Substitutions in a minibinder against a Nudix hydrolase domain-containing protein

The target is a Nudix hydrolase domain-containing protein from Candidatus Lloydbacteria.

Target sequence: MNYSGVGVIVKNKEGKFLLHLRGGNTKRFTDQWCLIGGSPEEGEDPLVCAVREVREESNLTLENPSLLHAFNWDDKSIALIKGEVDTEKEKMILGEGAELRFFTVDEALKMLDSLEYTNPYLDQFKSHARGGSKR

Starting binder sequence: PFLAPGEPVEFRVRAGDEEVVATVYAASLLSPGLVVVRVKGVRKLSEPMKEAITRAVDEMERRARQ

Predicted complex (target, then binder):
Amino acid sequence: MNYSGVGVIVKNKEGKFLLHLRGGNTKRFTDQWCLIGGSPEEGEDPLVCAVREVREESNLTLENPSLLHAFNWDDKSIALIKGEVDTEKEKMILGEGAELRFFTVDEALKMLDSLEYTNPYLDQFKSHARGGSKR
Amino acid sequence: PFLAPGEPVEFRVRAGDEEVVATVYAASLLSPGLVVVRVKGVRKLSEPMKEAITRAVDEMERRARQ
Repeated sequence: MNYSGVGVIVKNKEGKFLLHLRGGNTKRFTDQWCLIGGSPEEGEDPLVCAVREVREESNLTLENPSLLHAFNWDDKSIALIKGEVDTEKEKMILGEGAELRFFTVDEALKMLDSLEYTNPYLDQFKSHARGGSKR
Repeated sequence: PFLAPGEPVEFRVRAGDEEVVATVYAASLLSPGLVVVRVKGVRKLSEPMKEAITRAVDEMERRARQ
């Protein structure tokens, strides 16, 4: 399956989730926080894409990446990937203008739910974050 | 302690022909044990630069423990 986009759910050892500020607008940063993501390069596996995007944005290595869900959004095929990072092993390194933060599950849900449109991955994120994979 | 929350340390680092100014700080208010580096003037960092930054911060942390 070729995907036109990848979204990445990144969790640390404390169970917090990494979001990035779209466009760097700090004036309304709570309204623009979203999953790290991007477009796969030609021929790139979506799991490889997720690892690359997280590495590029944060210097962190996404471990145990796996496909959580696949869906269509605005005529684009999107892969939703989940994985973990270890900030005790790696430092977060941010380029000019980048804003990344870890949020609790409740904070992350608020940020993602505050988008002005229905977020197609919100239900999948909610299920994953509440431990739906424990069983 | 090398880093206290909210006390950034500015430093320079070189990788090949590239040199950047960066600031490192502990973000314990955001996530315990999280060390964050912010780089000025460069939006996308090369892997050699990321490695050089990591080495510089590791050295700073090591010296602070002595």

Every structure and every effect on binding described here is a computed prediction; nothing has been measured in a laboratory.

1. The first mutant, V37L/V39Y, changes two valines in the binder's strand 3, and predicted binding is sharply reduced against the parent, here the starting design. In the parent, both valines form backbone hydrogen bonds with the target, V37 with M92 and L94, V39 with L94 and E96, and the V37 side chain also rests against target I93. The mutant has no reliably modelled position on the target, so its new contacts cannot be read. Both replacements are larger than valine, and a likely reason is that the closely paired strands have no room for the added bulk. The two substitutions came together, so neither can be blamed alone. The parent stays.

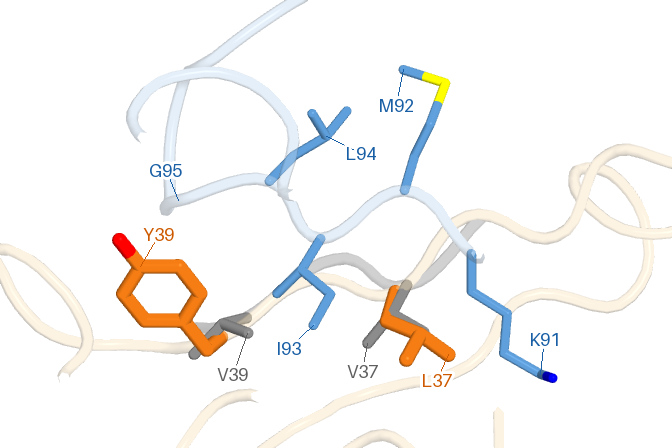
Close-up of V37L/V39Y, with the old side chains in gray, the new ones in orange and target residues K91, M92, I93, L94 and G95 in blue. Only one of the repeated predictions is pictured each time, with dashes for its possible hydrogen bonds; some don't hold up in repeat predictions, and the text doesn't count them.

2. Substitution D58E, in the binder's helix 1, leaves predicted binding essentially unchanged. D58 forms a salt bridge with target K91. Glutamate carries the same negative charge on a side chain one carbon longer, yet in the model it only grazes K91. In the parent, binder E61 also pairs with K91, so the contribution of D58 may be partly redundant. The parent is retained.

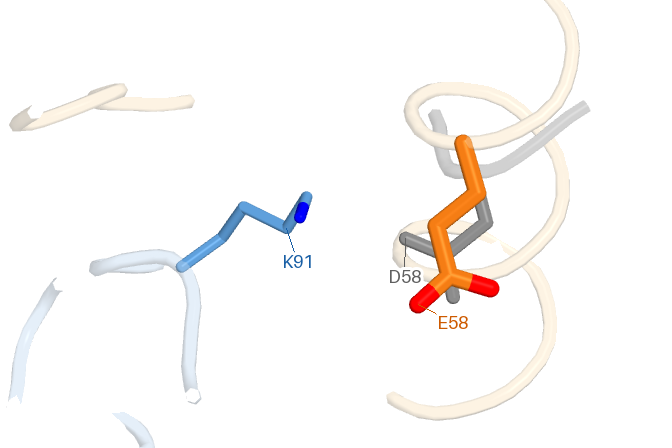
Close-up of D58E, with target residue K91.

3. With K50Q, also in helix 1, predicted binding is again about the same. The parent's K50 side chain hydrogen-bonds to the backbone of target R55 and lies along N59, but its positive charge sits close to that of R55. Glutamine keeps the hydrogen bond and the N59 contact while removing the like charge, and binder L45 now touches target I93. Relief of the repulsion looks favorable on paper, but the prediction does not register it, perhaps because the charges were only weakly felt. The parent carries on unaltered.

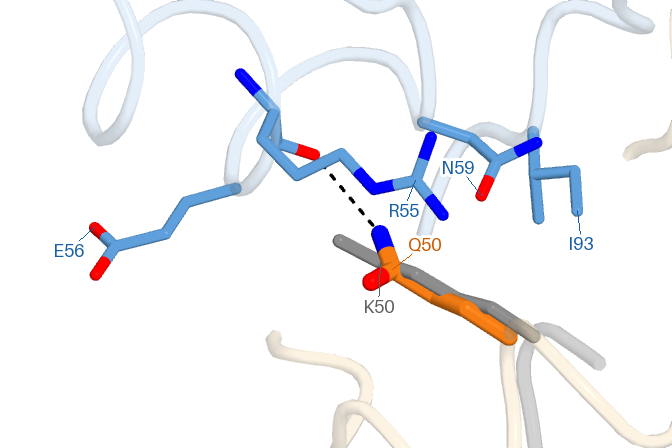
Close-up of K50Q, with target residues R55, E56, N59 and I93.

4. The next mutant places a greasy side chain at the same position: K50L. Its predicted binding, too, is roughly level with the parent's. Leucine gives up the hydrogen bond to the R55 backbone, keeps the contact with N59 and adds one with I93, while binder L45 settles against target G95. A plausible reading is that the new nonpolar contact offsets the lost polar one. The parent does not change.

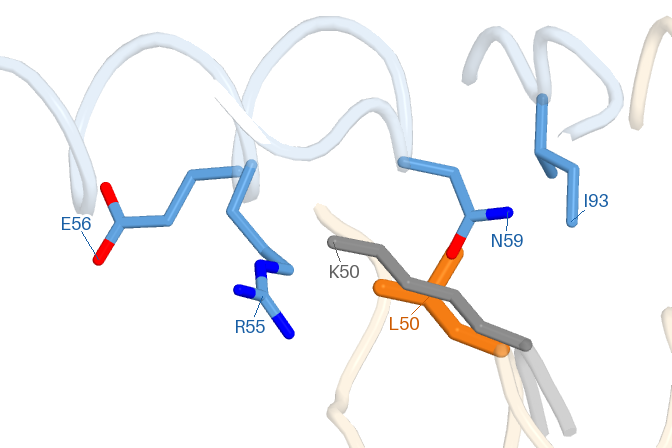
Close-up of K50L, with target residues R55, E56, N59 and I93.

5. S31N, in the loop before strand 3, has no appreciable effect on predicted binding. The parent's S31 hydrogen-bonds to target E14. Asparagine is also polar and uncharged, but larger, and in the model it merely brushes E14. Losing this hydrogen bond costs little in the prediction, which suggests that it adds little in the parent. The parent remains in place.

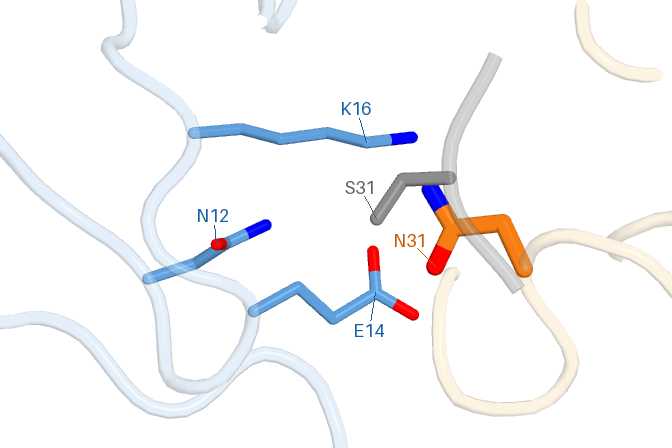
Close-up of S31N, with target residues N12, E14 and K16.

6. Mutant V36H/G41V pairs a change in strand 3 with one in the loop that follows it, and it is predicted to diminish binding severely. In the parent, the V36 side chain lies against target L94, and the backbone of G41 hydrogen-bonds to E96. No dependable placement on the target is predicted for the mutant, so what replaces these contacts is unknown. Histidine is more polar than valine and so a poorer partner for L94, which may be part of the reason, but G41V could equally be responsible. The parent is kept.

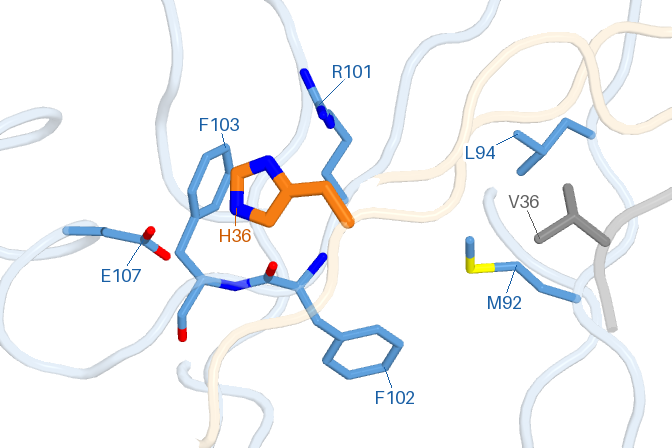
Close-up of V36H, the mutant laid onto the earlier design's pose, with target residues M92, L94, R101, F102, F103 and E107.

7. V37F alters strand 3 at a single position, and predicted binding is far lower than the parent's. V37 forms backbone hydrogen bonds with target M92 and L94 and touches I93 with its side chain. The model finds no convincing position for the phenylalanine mutant. Phenylalanine is nonpolar, like valine, so loss of greasy character cannot be the cause; its much greater size probably is. Because this substitution stands alone, it shows that position 37 is sensitive in its own right. The parent is unchanged.

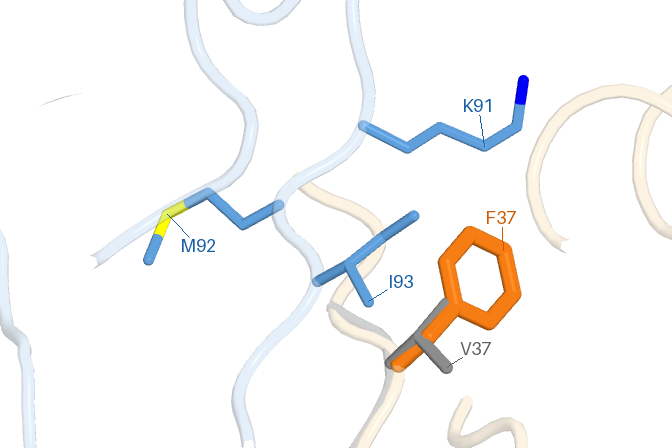
Close-up of V37F, with target residues K91, M92 and I93.

8. L30I/R38I joins a loop substitution to one in strand 3, and predicted binding is plainly reduced. In the parent, L30 only skims target R101 and F102, whereas the R38 side chain hydrogen-bonds to the backbone of A98 and forms a salt bridge with E99. In the mutant, I30 gains a backbone hydrogen bond to K16 and a contact with F102, while I38 lies against L94. The gains at position 30 do not rescue the mutant, and the likeliest cost is the loss of the positive charge facing E99. The pairing leaves that unproven, and the parent holds its place.

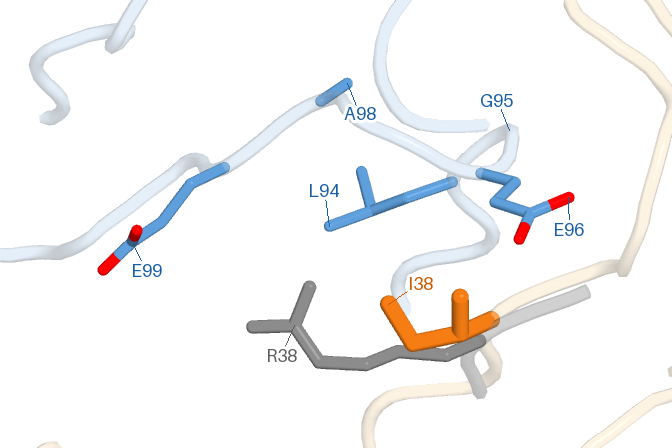
Close-up of R38I, with target residues L94, G95, E96, A98 and E99.

9. In R38E, the strand 3 arginine becomes a glutamate, and the substitution is predicted to diminish binding clearly. The parent's R38 has its salt bridge with target E99 and its hydrogen bond to the A98 backbone; E38 has neither and makes only slight contact with L94. Negative glutamate cannot pair with negative E99 and would tend to be repelled by it, which probably accounts for the drop. The parent still stands.

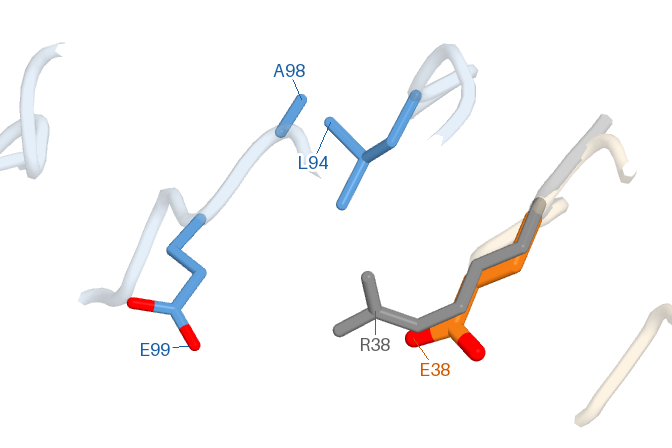
Close-up of R38E, with target residues L94, A98 and E99.

10. P1Q changes the first residue of the binder, in a loop, and predicted binding is improved. Neither the old proline nor the new glutamine has a lasting contact with the target. The one contact gained is at some remove along the chain, where the backbone of binder G33 now hydrogen-bonds to target T87. Nothing at position 1 accounts for that bond or for the improvement, so the cause stays open. P1Q is carried forward, and this mutant becomes the new parent.

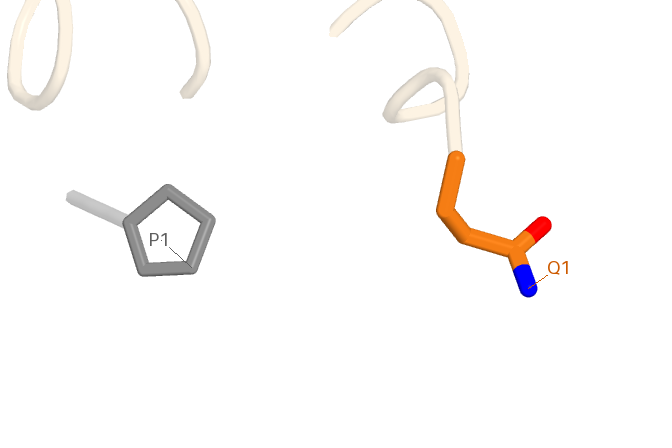
Close-up of P1Q, the old binder laid onto the new pose, with no target residue close enough to be drawn.

11. R38L, tried in the new parent, gives plainly reduced predicted binding. Here R38 is modelled in its salt bridge with target E99. Leucine lies against L94 instead, a reasonable nonpolar contact. That contact evidently does not make up for the lost charge pair, which is the probable reason for the decline. The parent continues without this substitution.

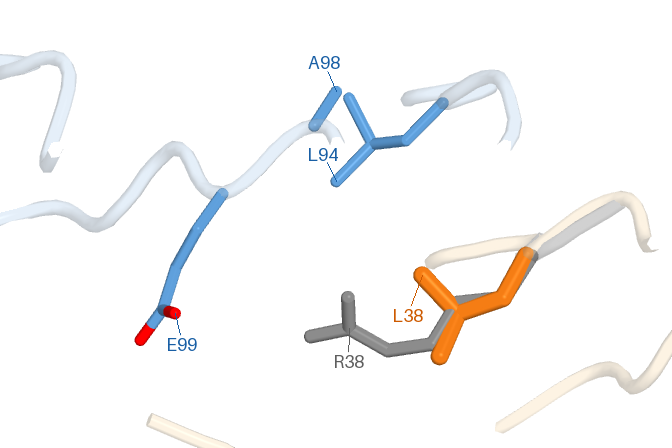
Close-up of R38L, with target residues L94, A98 and E99.

12. Mutant L45P/K50R combines a loop change with one in helix 1, and predicted binding is improved. The parent's L45 only grazes target I93, L94 and G95; P45 sits firmly against G95. K50 bonds to the R55 backbone and touches N59, whereas R50 gives up the R55 bond, hydrogen-bonds to N59 and also reaches I93. Arginine is still positively charged near R55, and binder R43 loses its contact with E96. The added contacts may outweigh these costs, but the mutant cannot show which substitution helps. Both are carried forward in the new parent.

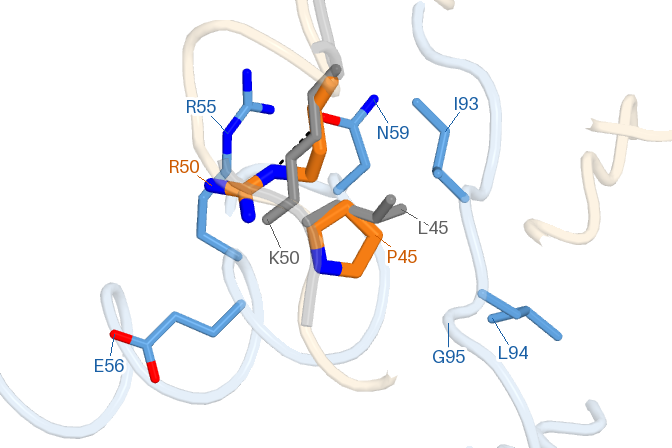
Close-up of L45P/K50R, with target residues R55, E56, N59, I93, L94 and G95.

13. G33I/V36A affects the loop before strand 3 and the strand itself, and predicted binding falls steeply. In the parent, the G33 backbone hydrogen-bonds to target T87, and V36 lies against M92 and L94. I33 has no stable contact, and A36 just brushes K91 and M92. Nearby, binder L34 loses T87 and M92 and V35 loses K91, though R38 gains a contact with L94. Alanine is smaller than valine and leaves less surface against the target, which probably contributes; the share due to G33I cannot be separated. The parent is not replaced.

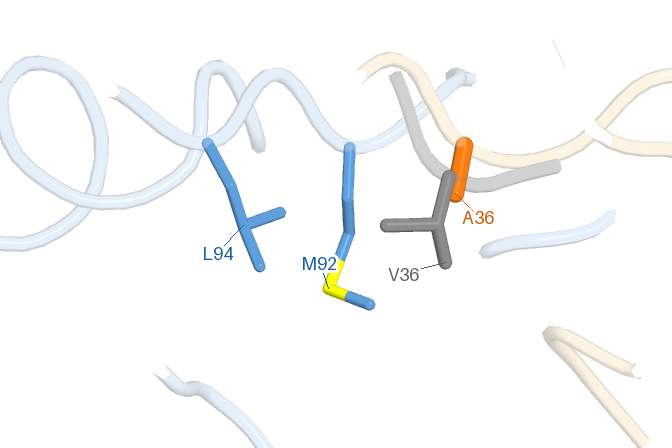
Close-up of V36A, with target residues M92 and L94.

14. With R38P/P45A, one substitution in strand 3 and one in the loop beyond it, predicted binding is drastically reduced. The parent's R38 forms a salt bridge with target E99 and hydrogen-bonds to the A98 backbone, and P45 rests on G95. The mutant cannot be placed on the target with any assurance. Proline has no charge to offer E99, a likely part of the loss, but the effect of P45A is not isolated. The parent persists.

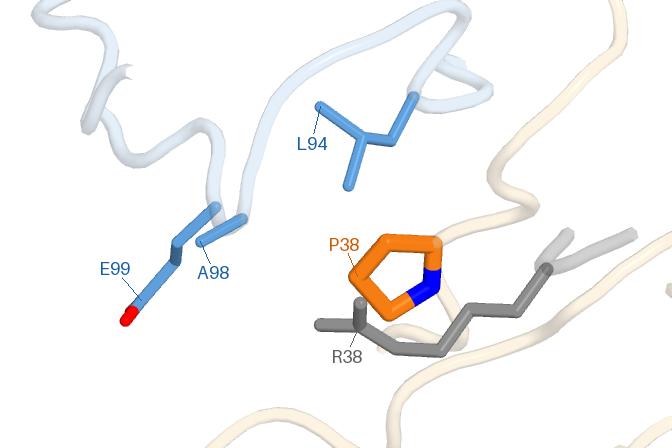
Close-up of R38P, with target residues L94, A98 and E99.

15. G41I, a lone substitution in the loop after strand 3, is predicted to diminish binding severely. In the parent, the backbone of G41 hydrogen-bonds to target E96. No credible bound arrangement emerges for the mutant. Glycine has no side chain, and the bulk of isoleucine probably crowds a spot where the binder's backbone must come close to the target. The parent is left as it was.

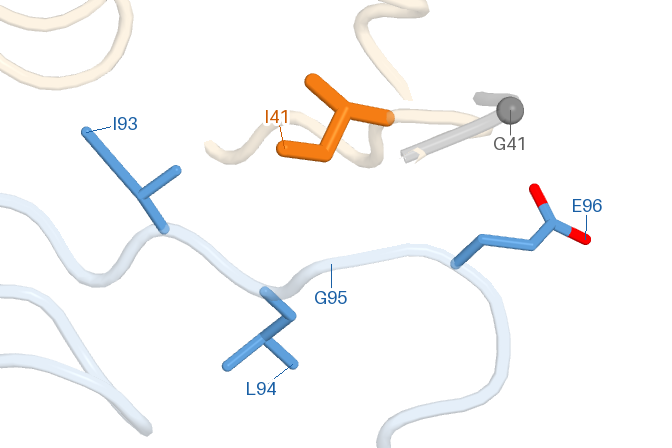
Close-up of G41I, the mutant laid onto the earlier design's pose, with target residues I93, L94, G95 and E96.

16. K44R, in the same loop, leaves predicted binding much as it was. K44 forms a salt bridge with target E57; R44 pairs with both E56 and E57, and binder L34 gains a contact with F102. Since both side chains are positive, the existing charge pairing is probably already adequate, and the extra partner adds little. The parent remains K44.

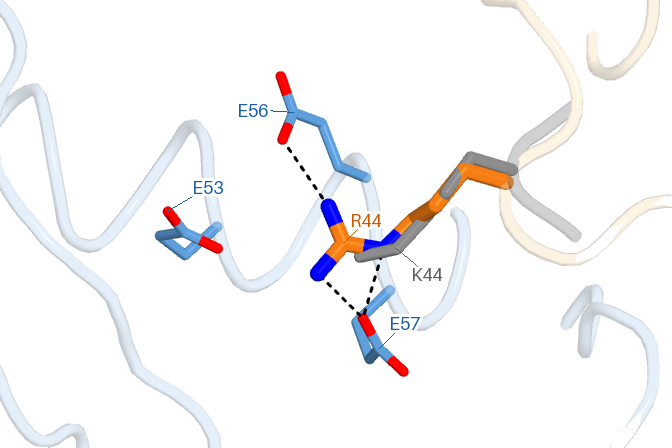
Close-up of K44R, with target residues E53, E56 and E57.

17. A26E puts a negative charge in the binder's strand 2, and predicted binding is improved. Neither A26 nor E26 has a steady contact with the target. The gains lie elsewhere: the L30 backbone hydrogen-bonds to target K16, and S31 hydrogen-bonds to N12 and T87. The contacts do not show how position 26 would bring this about, so the improvement is unexplained. A26E is carried forward.

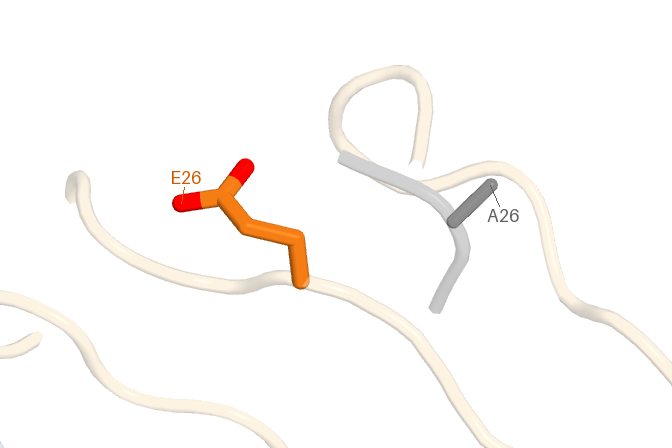
Close-up of A26E, the old binder laid onto the new pose, with no target residue close enough to be drawn.

The best design overall is therefore the starting binder with P1Q/A26E/L45P/K50R, and its predicted binding is far better than that of the start.

Final binder sequence: QFLAPGEPVEFRVRAGDEEVVATVYEASLLSPGLVVVRVKGVRKPSEPMREAITRAVDEMERRARQ

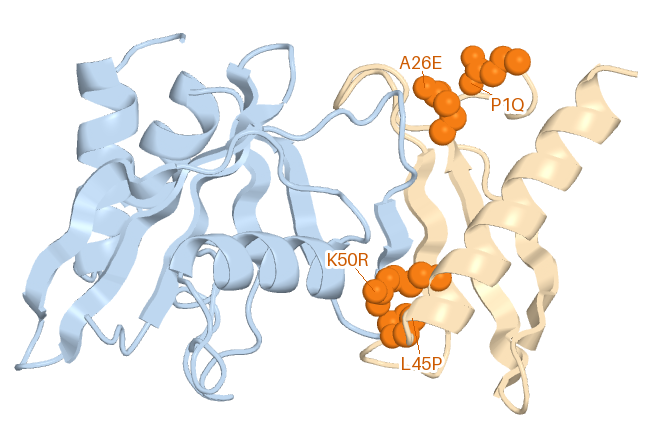
The whole final complex, with the target in pale blue, the binder in pale orange and the side chains that differ from the start as orange spheres.

What this target wants from a binder, as far as the predictions go, is first a well-fitted strand alongside its own residues M92 to E96. Binder positions 35, 37 and 39 pair with it through their backbones. Position 37 favors a compact valine: phenylalanine alone is heavily penalized, and leucine fares no better alongside V39Y. Valine also serves at 36, against M92 and L94, though histidine and alanine were each tried there only with a second substitution. Position 41 favors glycine; isoleucine alone is strongly disfavored, and valine failed in company.

Position 38 needs a positive side chain to face E99. Glutamate and leucine each weaken predicted binding on their own, and the mutants with isoleucine or proline there agree, with the doubt that a partner substitution brings. A positive charge also suits position 44, near E56 and E57, where lysine and arginine do equally well.

The edges are more forgiving. Position 50 accepts glutamine or leucine without a predicted change, and arginine there belongs to an improved mutant, with credit shared with L45P. S31N and D58E are likewise tolerated. P1Q and A26E show that substitutions away from the interface can improve a prediction for reasons the contacts do not reveal, so they offer no general rule. The predictions advise against bulk at 37 and 41, and against losing the positive charge at 38.